# Substitutions in an antibody Fv against a Bryobacterales cupin

The target is a cupin from Bryobacterales: MSEIIVRNLLEHGQVPESSILSSTLQNDEFSKFILFRFAAGQELSAHTAPFPATLYFVSGDADLRLGDEQHQAAPGTWAYMPANLVHGIKARTEVVMLLTMLKGAKSGA

Starting Fv, numbered sequentially along each chain: VH: QVQLVQSGAEVKKPGASVKVSCKASGYTSLHPYFSWVRQAPGQGLEWMGWIDFQDGDTSYNQKLQGRVTMTTDTSTSTAYMELRSLRSDDTAVYYCARAKGLFSLNFAYWGQGTLVTVSS VL: DIVMTQSPDSLAVSLGERATINCKSSQSIPRVLPGRHSVTWYQQKPGQPPKLLIYWASTRESGVPDRFSGSGSGTDFTLTISSLQAEDVAVYYCQSEYGGDVTFGQGTKLEIK

Predicted complex (target, then binder):
Amino acid sequence: MSEIIVRNLLEHGQVPESSILSSTLQNDEFSKFILFRFAAGQELSAHTAPFPATLYFVSGDADLRLGDEQHQAAPGTWAYMPANLVHGIKARTEVVMLLTMLKGAKSGA
Amino acid sequence: QVQLVQSGAEVKKPGASVKVSCKASGYTSLHPYFSWVRQAPGQGLEWMGWIDFQDGDTSYNQKLQGRVTMTTDTSTSTAYMELRSLRSDDTAVYYCARAKGLFSLNFAYWGQGTLVTVSS
Amino acid sequence: DIVMTQSPDSLAVSLGERATINCKSSQSIPRVLPGRHSVTWYQQKPGQPPKLLIYWASTRESGVPDRFSGSGSGTDFTLTISSLQAEDVAVYYCQSEYGGDVTFGQGTKLEIK
Repeated sequence: MSEIIVRNLLEHGQVPESSILSSTLQNDEFSKFILFRFAAGQELSAHTAPFPATLYFVSGDADLRLGDEQHQAAPGTWAYMPANLVHGIKARTEVVMLLTMLKGAKSGA
Repeated sequence: QVQLVQSGAEVKKPGASVKVSCKASGYTSLHPYFSWVRQAPGQGLEWMGWIDFQDGDTSYNQKLQGRVTMTTDTSTSTAYMELRSLRSDDTAVYYCARAKGLFSLNFAYWGQGTLVTVSS
Repeated sequence: DIVMTQSPDSLAVSLGERATINCKSSQSIPRVLPGRHSVTWYQQKPGQPPKLLIYWASTRESGVPDRFSGSGSGTDFTLTISSLQAEDVAVYYCQSEYGGDVTFGQGTKLEIK
């Protein structure tokens, strides 16, 4: 059994002044959890990831691209993305966002 | 501008190991996956695996039978690939490669290649 | 495991004519956008690393000439060079991304007829 982890994501530490930081909270063969902290104005431009994933906005406001859709993200915004969907995030304020990657076993590929 | 510079050519005997380095420059504070791809003389491309530079998470080509280990050194922006128990059919040019996107695998940037020759 | 099969293995085309290279996957390749898939095309000249031409099945990489285009869906993908030039002599590879793995096709050698 994997280690039990409890975190209060509202207590995420300082957001960087002019960059984006990522911290892996948990990683195993089935899933990976990464906390992203964006300075205001920072952007992860359109890209893809090889696994299905969710985005959860812990704090801050962002412009969110999911495929060809544009969304406004705010605290509490949760989004599901299938594997390989083009996505991008531009922080309007300081943003704290949880990325959950659903790696799964390769069976059924 | 992103640049990937690899270590020099190596000659090894069967049963030995080789460790190839790939130093990245010209990027922001986040590092995309680093992939390793090899090409035997006159042959096609074979993907060996990727490493998440930030946390050391890896995924390896199953066909390499656990003979490969990938590591990173964040302080020098360098990725490493070690191939153990070398055989003559491991003779190839070894490339590091990365995409523009953080987790993407459409390789926009390639190292110059490192020739590894395995001969008795 | 996904297999990427290119056809033909080699191709000779006259200058100014159209060249077509096909790539077939053993399984459906995931979509990145509506009508686009996780399929990438590379050009490789002797002694050089591969060069990215097309990604997301049909998106041209910056600096790649307009004569290069990609198309296809599901399991069948095509790279087209609309008017072959001498500098296009190379080996071309398709690539899939699936389940966190990368698979290359075997390559197609393109020559001037």

All structures and binding effects described here are computed, and none has been measured.

## Step 1: heavy L30T

Heavy L30T, in CDR-H1, makes predicted binding much weaker than that of the starting design, our first reference. The leucine rests against target I20 and S22 on a strand. Threonine is shorter and more polar, so it probably covers this patch poorly, although the variant gives no reliable structure to inspect. Leucine stays.

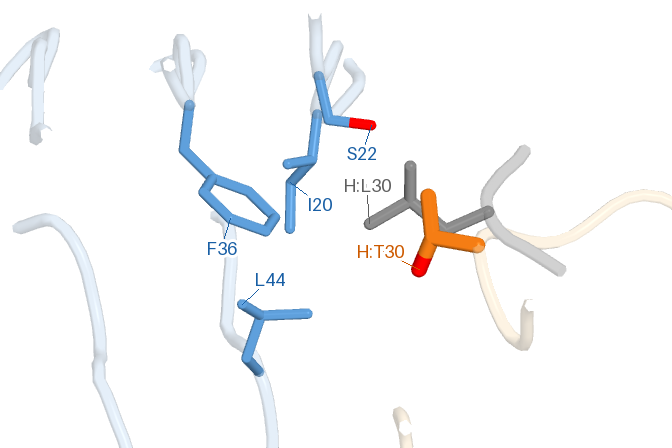
Heavy L30T near target I20, S22, F36 and L44, with the old side chain gray, the new one orange and target residues blue. The close-ups each come from a single predicted structure, whose polar contacts are dashed; the description keeps to bonds found in a majority of the models.

## Step 2: heavy D57S

Computed binding goes down sharply with heavy D57S in CDR-H2. The aspartate forms salt bridges with target K32 and K103 and a hydrogen bond with target N27. The variant cannot be placed on the target with confidence, but a neutral serine cannot form salt bridges, which is the likely cost. The reference is unchanged.

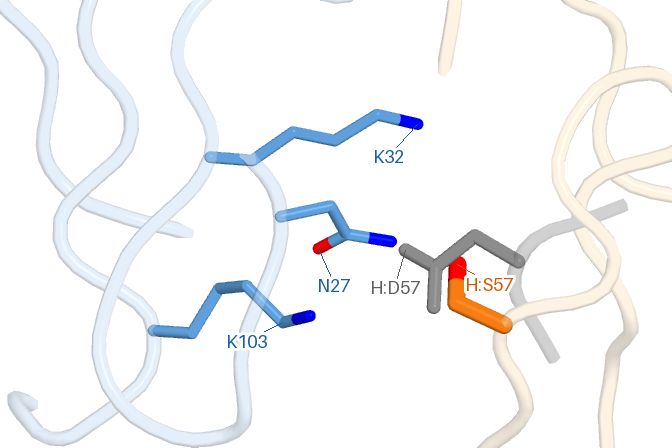
Heavy D57S with target N27, K32 and K103.

## Step 3: heavy D55E

With heavy D55E, also in CDR-H2, predicted binding is far weaker. Heavy D55 lies against target T24, hydrogen bonds to it and pairs with the charge of target K32. Glutamate keeps the charge but adds a methylene, which suggests that the position of the carboxylate matters. The modelled complex is too uncertain to confirm this, and the substitution is dropped.

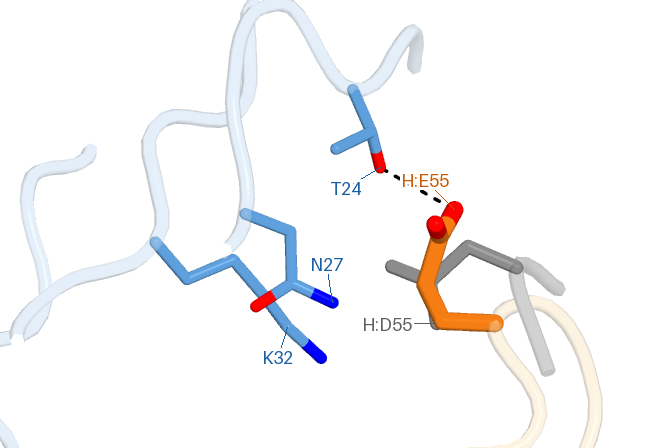
Heavy D55E with target T24, N27 and K32.

## Step 4: light G100Y

Light G100Y, in CDR-L3, sends computed binding down. Glycine only grazes target P50 and F51, whereas tyrosine presses against both and reaches target M101. Elsewhere, heavy Q54 gains a hydrogen bond to target S22 and heavy S104 loses one to target T48. These contacts do not clearly explain the decline; perhaps the loop needs the flexibility or small size of glycine, which is kept.

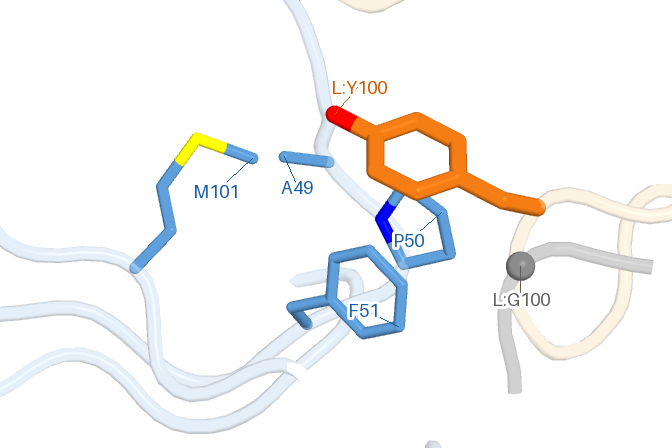
Light G100Y with target A49, P50, F51 and M101.

## Step 5: heavy F103V

Predicted binding is much weaker after heavy F103V in CDR-H3. The phenylalanine sits in a hydrophobic cluster of target I34, F36, A49, L99 and M101. Valine is also nonpolar, but is presumably too short to span these residues. No dependable structure emerges for the variant, and phenylalanine remains.

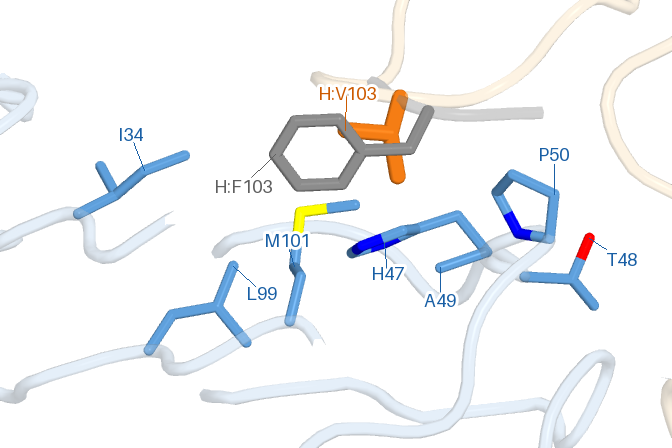
Heavy F103V among target residues including I34, A49, L99 and M101.

## Step 6: heavy L30F

Heavy L30F brings computed binding down steeply. The ring keeps the leucine's contact with target I20 but trades target S22 for L44, while heavy F103 loses touch with target F36. The added bulk in CDR-H1 may disturb the neighbouring hydrophobic cluster. Together with heavy L30T, this suggests a site suited to a medium-sized aliphatic side chain, and the reference keeps leucine.

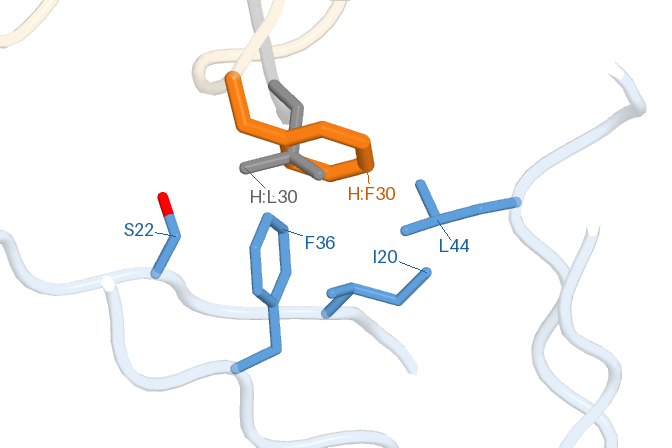
Heavy L30F with target I20, S22, F36 and L44.

## Step 7: light S38N

Light S38N, in CDR-L1, leaves predicted binding about the same. Serine and asparagine each hydrogen bond to N84 in a target loop, so either small polar side chain appears to serve. The substitution is not carried forward.

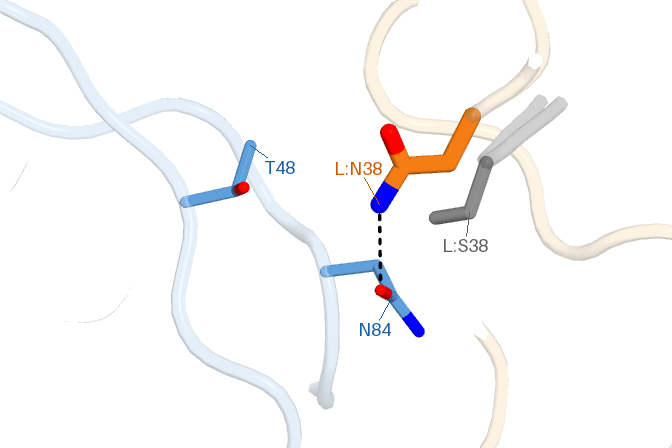
Light S38N with target T48 and N84.

## Step 8: heavy D52N

Computed binding goes far down with heavy D52N in CDR-H2. The aspartate forms a salt bridge with target K32, and asparagine offers nearly the same shape without the charge. That points to charge as the important property, though the variant's own contacts cannot be modelled reliably. Aspartate is retained.

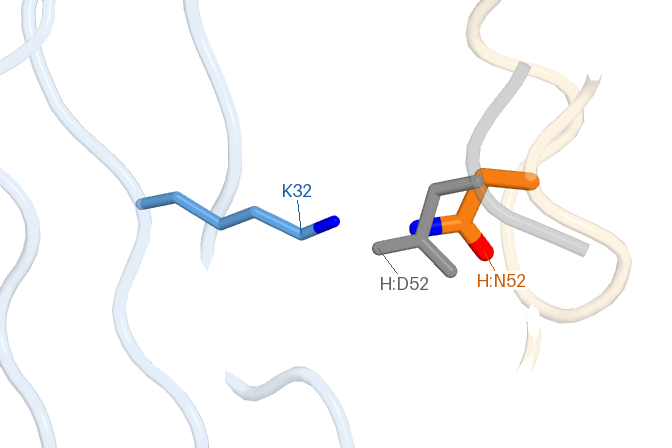
Heavy D52N with target K32.

## Step 9: heavy P32R

Heavy P32R, in CDR-H1, makes predicted binding stronger. Proline has no consistent contact with the target, while arginine reaches the strands, hydrogen bonding to target S22 and T24 and leaning on target I34. It also brings a positive charge close to target K32, a repulsion that the CDR-H2 aspartates around that lysine may soften.

Elsewhere, heavy D57 settles against target K32 and light W56 against target H47, while hydrogen bonds are lost from heavy D57 to target N27 and from heavy S104 to target T48. The gains apparently outweigh the costs, and this variant becomes the reference.

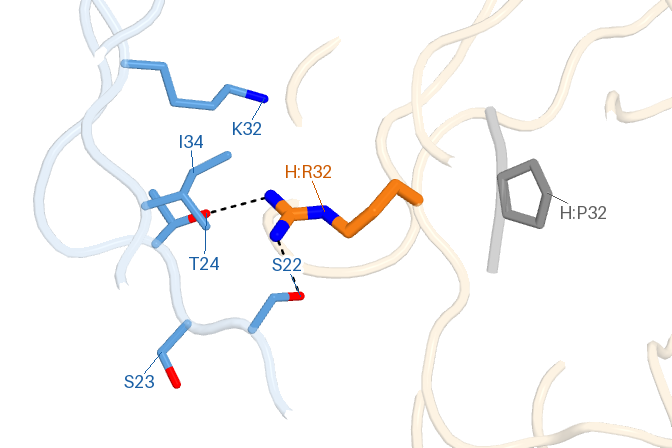
Heavy P32R with target S22, S23, T24, K32 and I34.

## Step 10: heavy D57T

Against the new reference, heavy D57T leaves predicted binding much weaker. Threonine still touches target N27 and hydrogen bonds to target K32, but the salt bridges to target K32 and K103 are gone. As with serine here, a hydroxyl seems a poor replacement for a negative charge between lysines. Aspartate stays.

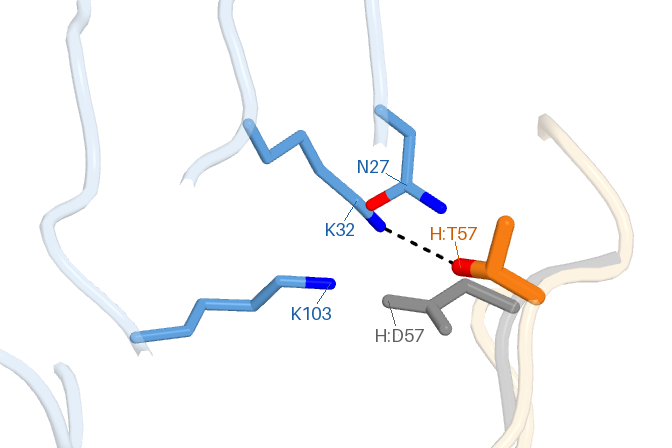
Heavy D57T with target N27, K32 and K103.

## Step 11: heavy S104D

Computed binding goes up with heavy S104D in CDR-H3. In the reference, serine hydrogen bonds only to the backbone of target T48. Aspartate keeps that bond, adds one to the threonine side chain and fits against target H47 and T48. A branched carboxylate can accept bonds from both a backbone amide and a hydroxyl, which plausibly suits this loop.

Hydrogen bonds also form from heavy D57 to target N27 and from light S38 to target N84. Heavy S104D joins heavy P32R in the reference.

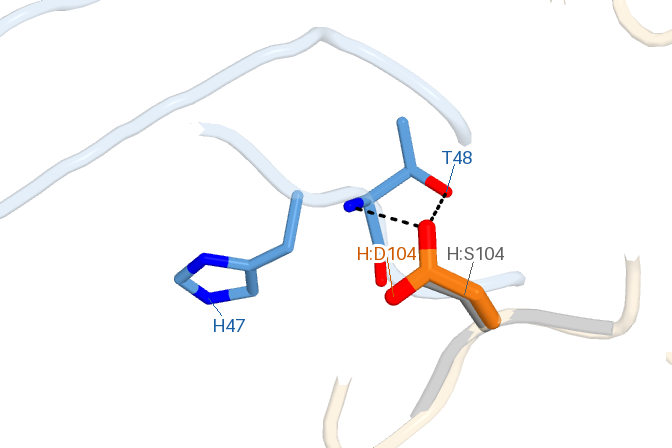
Heavy S104D with target H47 and T48.

## Step 12: heavy L102P

With heavy L102P in CDR-H3, predicted binding is stronger. Leucine contacts target F36 and L44 in the reference, whereas proline lies against target L44 and H47. Target F36 is now met by heavy L30 and F103 instead. Heavy Q54 gains a hydrogen bond to the backbone of target T24, and light S38 loses its bond to target N84.

Proline may hold the loop in a useful shape while leaving its neighbours room to close around target F36. The substitution is added to the reference.

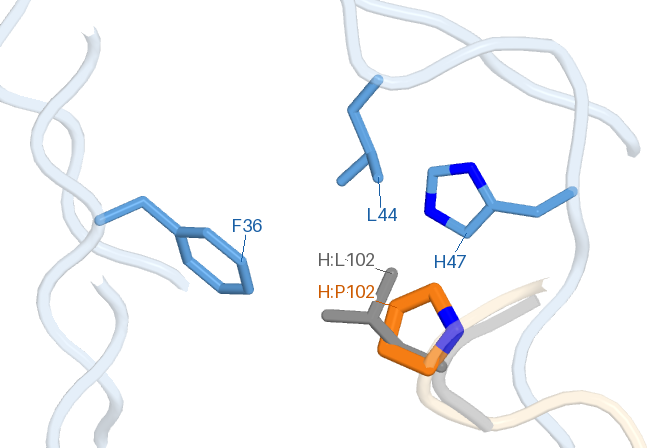
Heavy L102P with target F36, L44 and H47.

## Step 13: heavy P102T

Heavy P102T takes computed binding down. Threonine gives up the contact with target H47 and only brushes target L44. Heavy F103 parts from target F36, and heavy Q54 loses its bond to the backbone of target T24. In return, heavy L30 reaches target L44 and light S38 bonds again to target N84, apparently too little to compensate. Since both leucine and threonine trail proline, its compact, rigid ring is probably what helps, and it is kept.

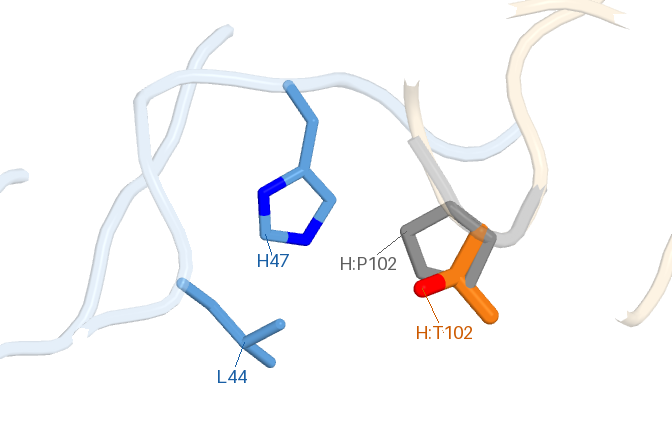
Heavy P102T with target L44 and H47.

## Step 14: light G99A

Predicted binding is essentially unchanged by light G99A in CDR-L3. Glycine skims target P50 and F51, and alanine adds only an equally faint contact with target K106. The methyl group seems tolerated without contributing, and the reference keeps glycine.

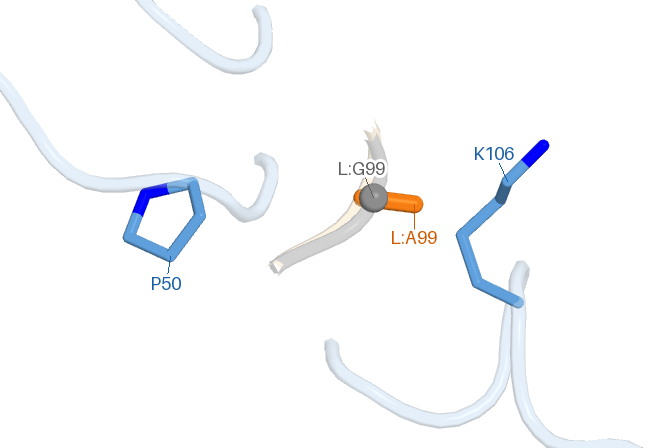
Light G99A with target P50 and K106.

## Step 15: heavy S29Y

Computed binding holds roughly level with heavy S29Y in CDR-H1. Serine makes backbone-mediated hydrogen bonds with target S22, while tyrosine has only glancing contact with target I20 and S22. The contacts do not explain why losing those bonds costs so little. The substitution is not adopted.

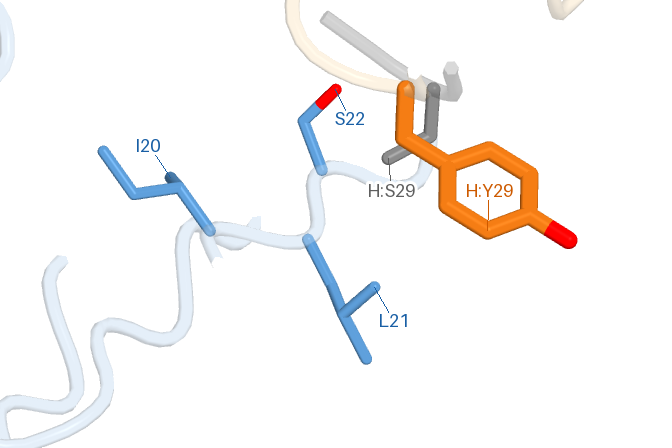
Heavy S29Y with target I20, L21 and S22.

## The final design: heavy P32R, L102P and S104D

The best design carries heavy P32R, L102P and S104D with the original light chain, and its predicted binding is much stronger than that of the starting Fv.

Final Fv: VH: QVQLVQSGAEVKKPGASVKVSCKASGYTSLHRYFSWVRQAPGQGLEWMGWIDFQDGDTSYNQKLQGRVTMTTDTSTSTAYMELRSLRSDDTAVYYCARAKGPFDLNFAYWGQGTLVTVSS VL: DIVMTQSPDSLAVSLGERATINCKSSQSIPRVLPGRHSVTWYQQKPGQPPKLLIYWASTRESGVPDRFSGSGSGTDFTLTISSLQAEDVAVYYCQSEYGGDVTFGQGTKLEIK

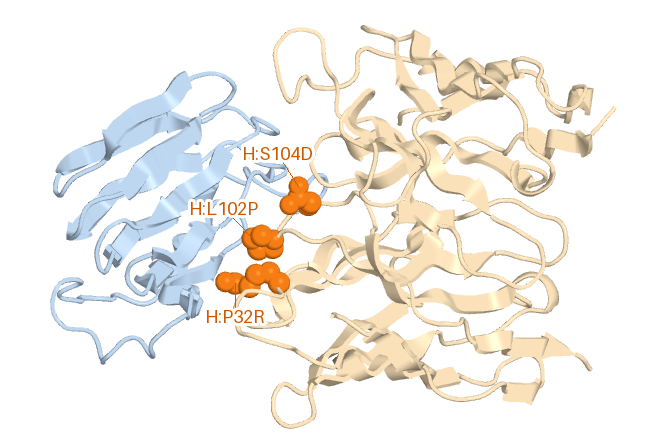
The final complex, with the target pale blue, the binder pale orange and the side chains that differ from the start as orange spheres.

## What this target wants from a binder

The predictions favor a large hydrophobic side chain at heavy 103, where phenylalanine meets target I34, F36, A49, L99 and M101. Around it they favor leucine at heavy 30, against target I20 and F36, and proline at heavy 102, against target L44 and H47.

Among polar contacts, they favor aspartates at heavy 52, 55 and 57 around target K32, with heavy D57 also reaching target K103. They also favor a long hydrogen bond donor, arginine, at heavy 32 for target S22 and T24, and a short acceptor, aspartate, at heavy 104 for target T48.

In the modelled complex, heavy Y33 and W50 cover target P50 and F51, while light P30, V32, L33 and W56 cover the target loops around T48, N84 and V86. These positions are untested, so their preferences are unknown. Heavy 29, light 38 and light 99 each tolerate the substitution tried, without predicted gain.

The predictions argue against neutralizing heavy D52 or D57, lengthening heavy D55 or shrinking heavy F103. They also disfavor threonine or phenylalanine at heavy 30, threonine at heavy 102, and tyrosine at light 100, even though that ring touches more of the target.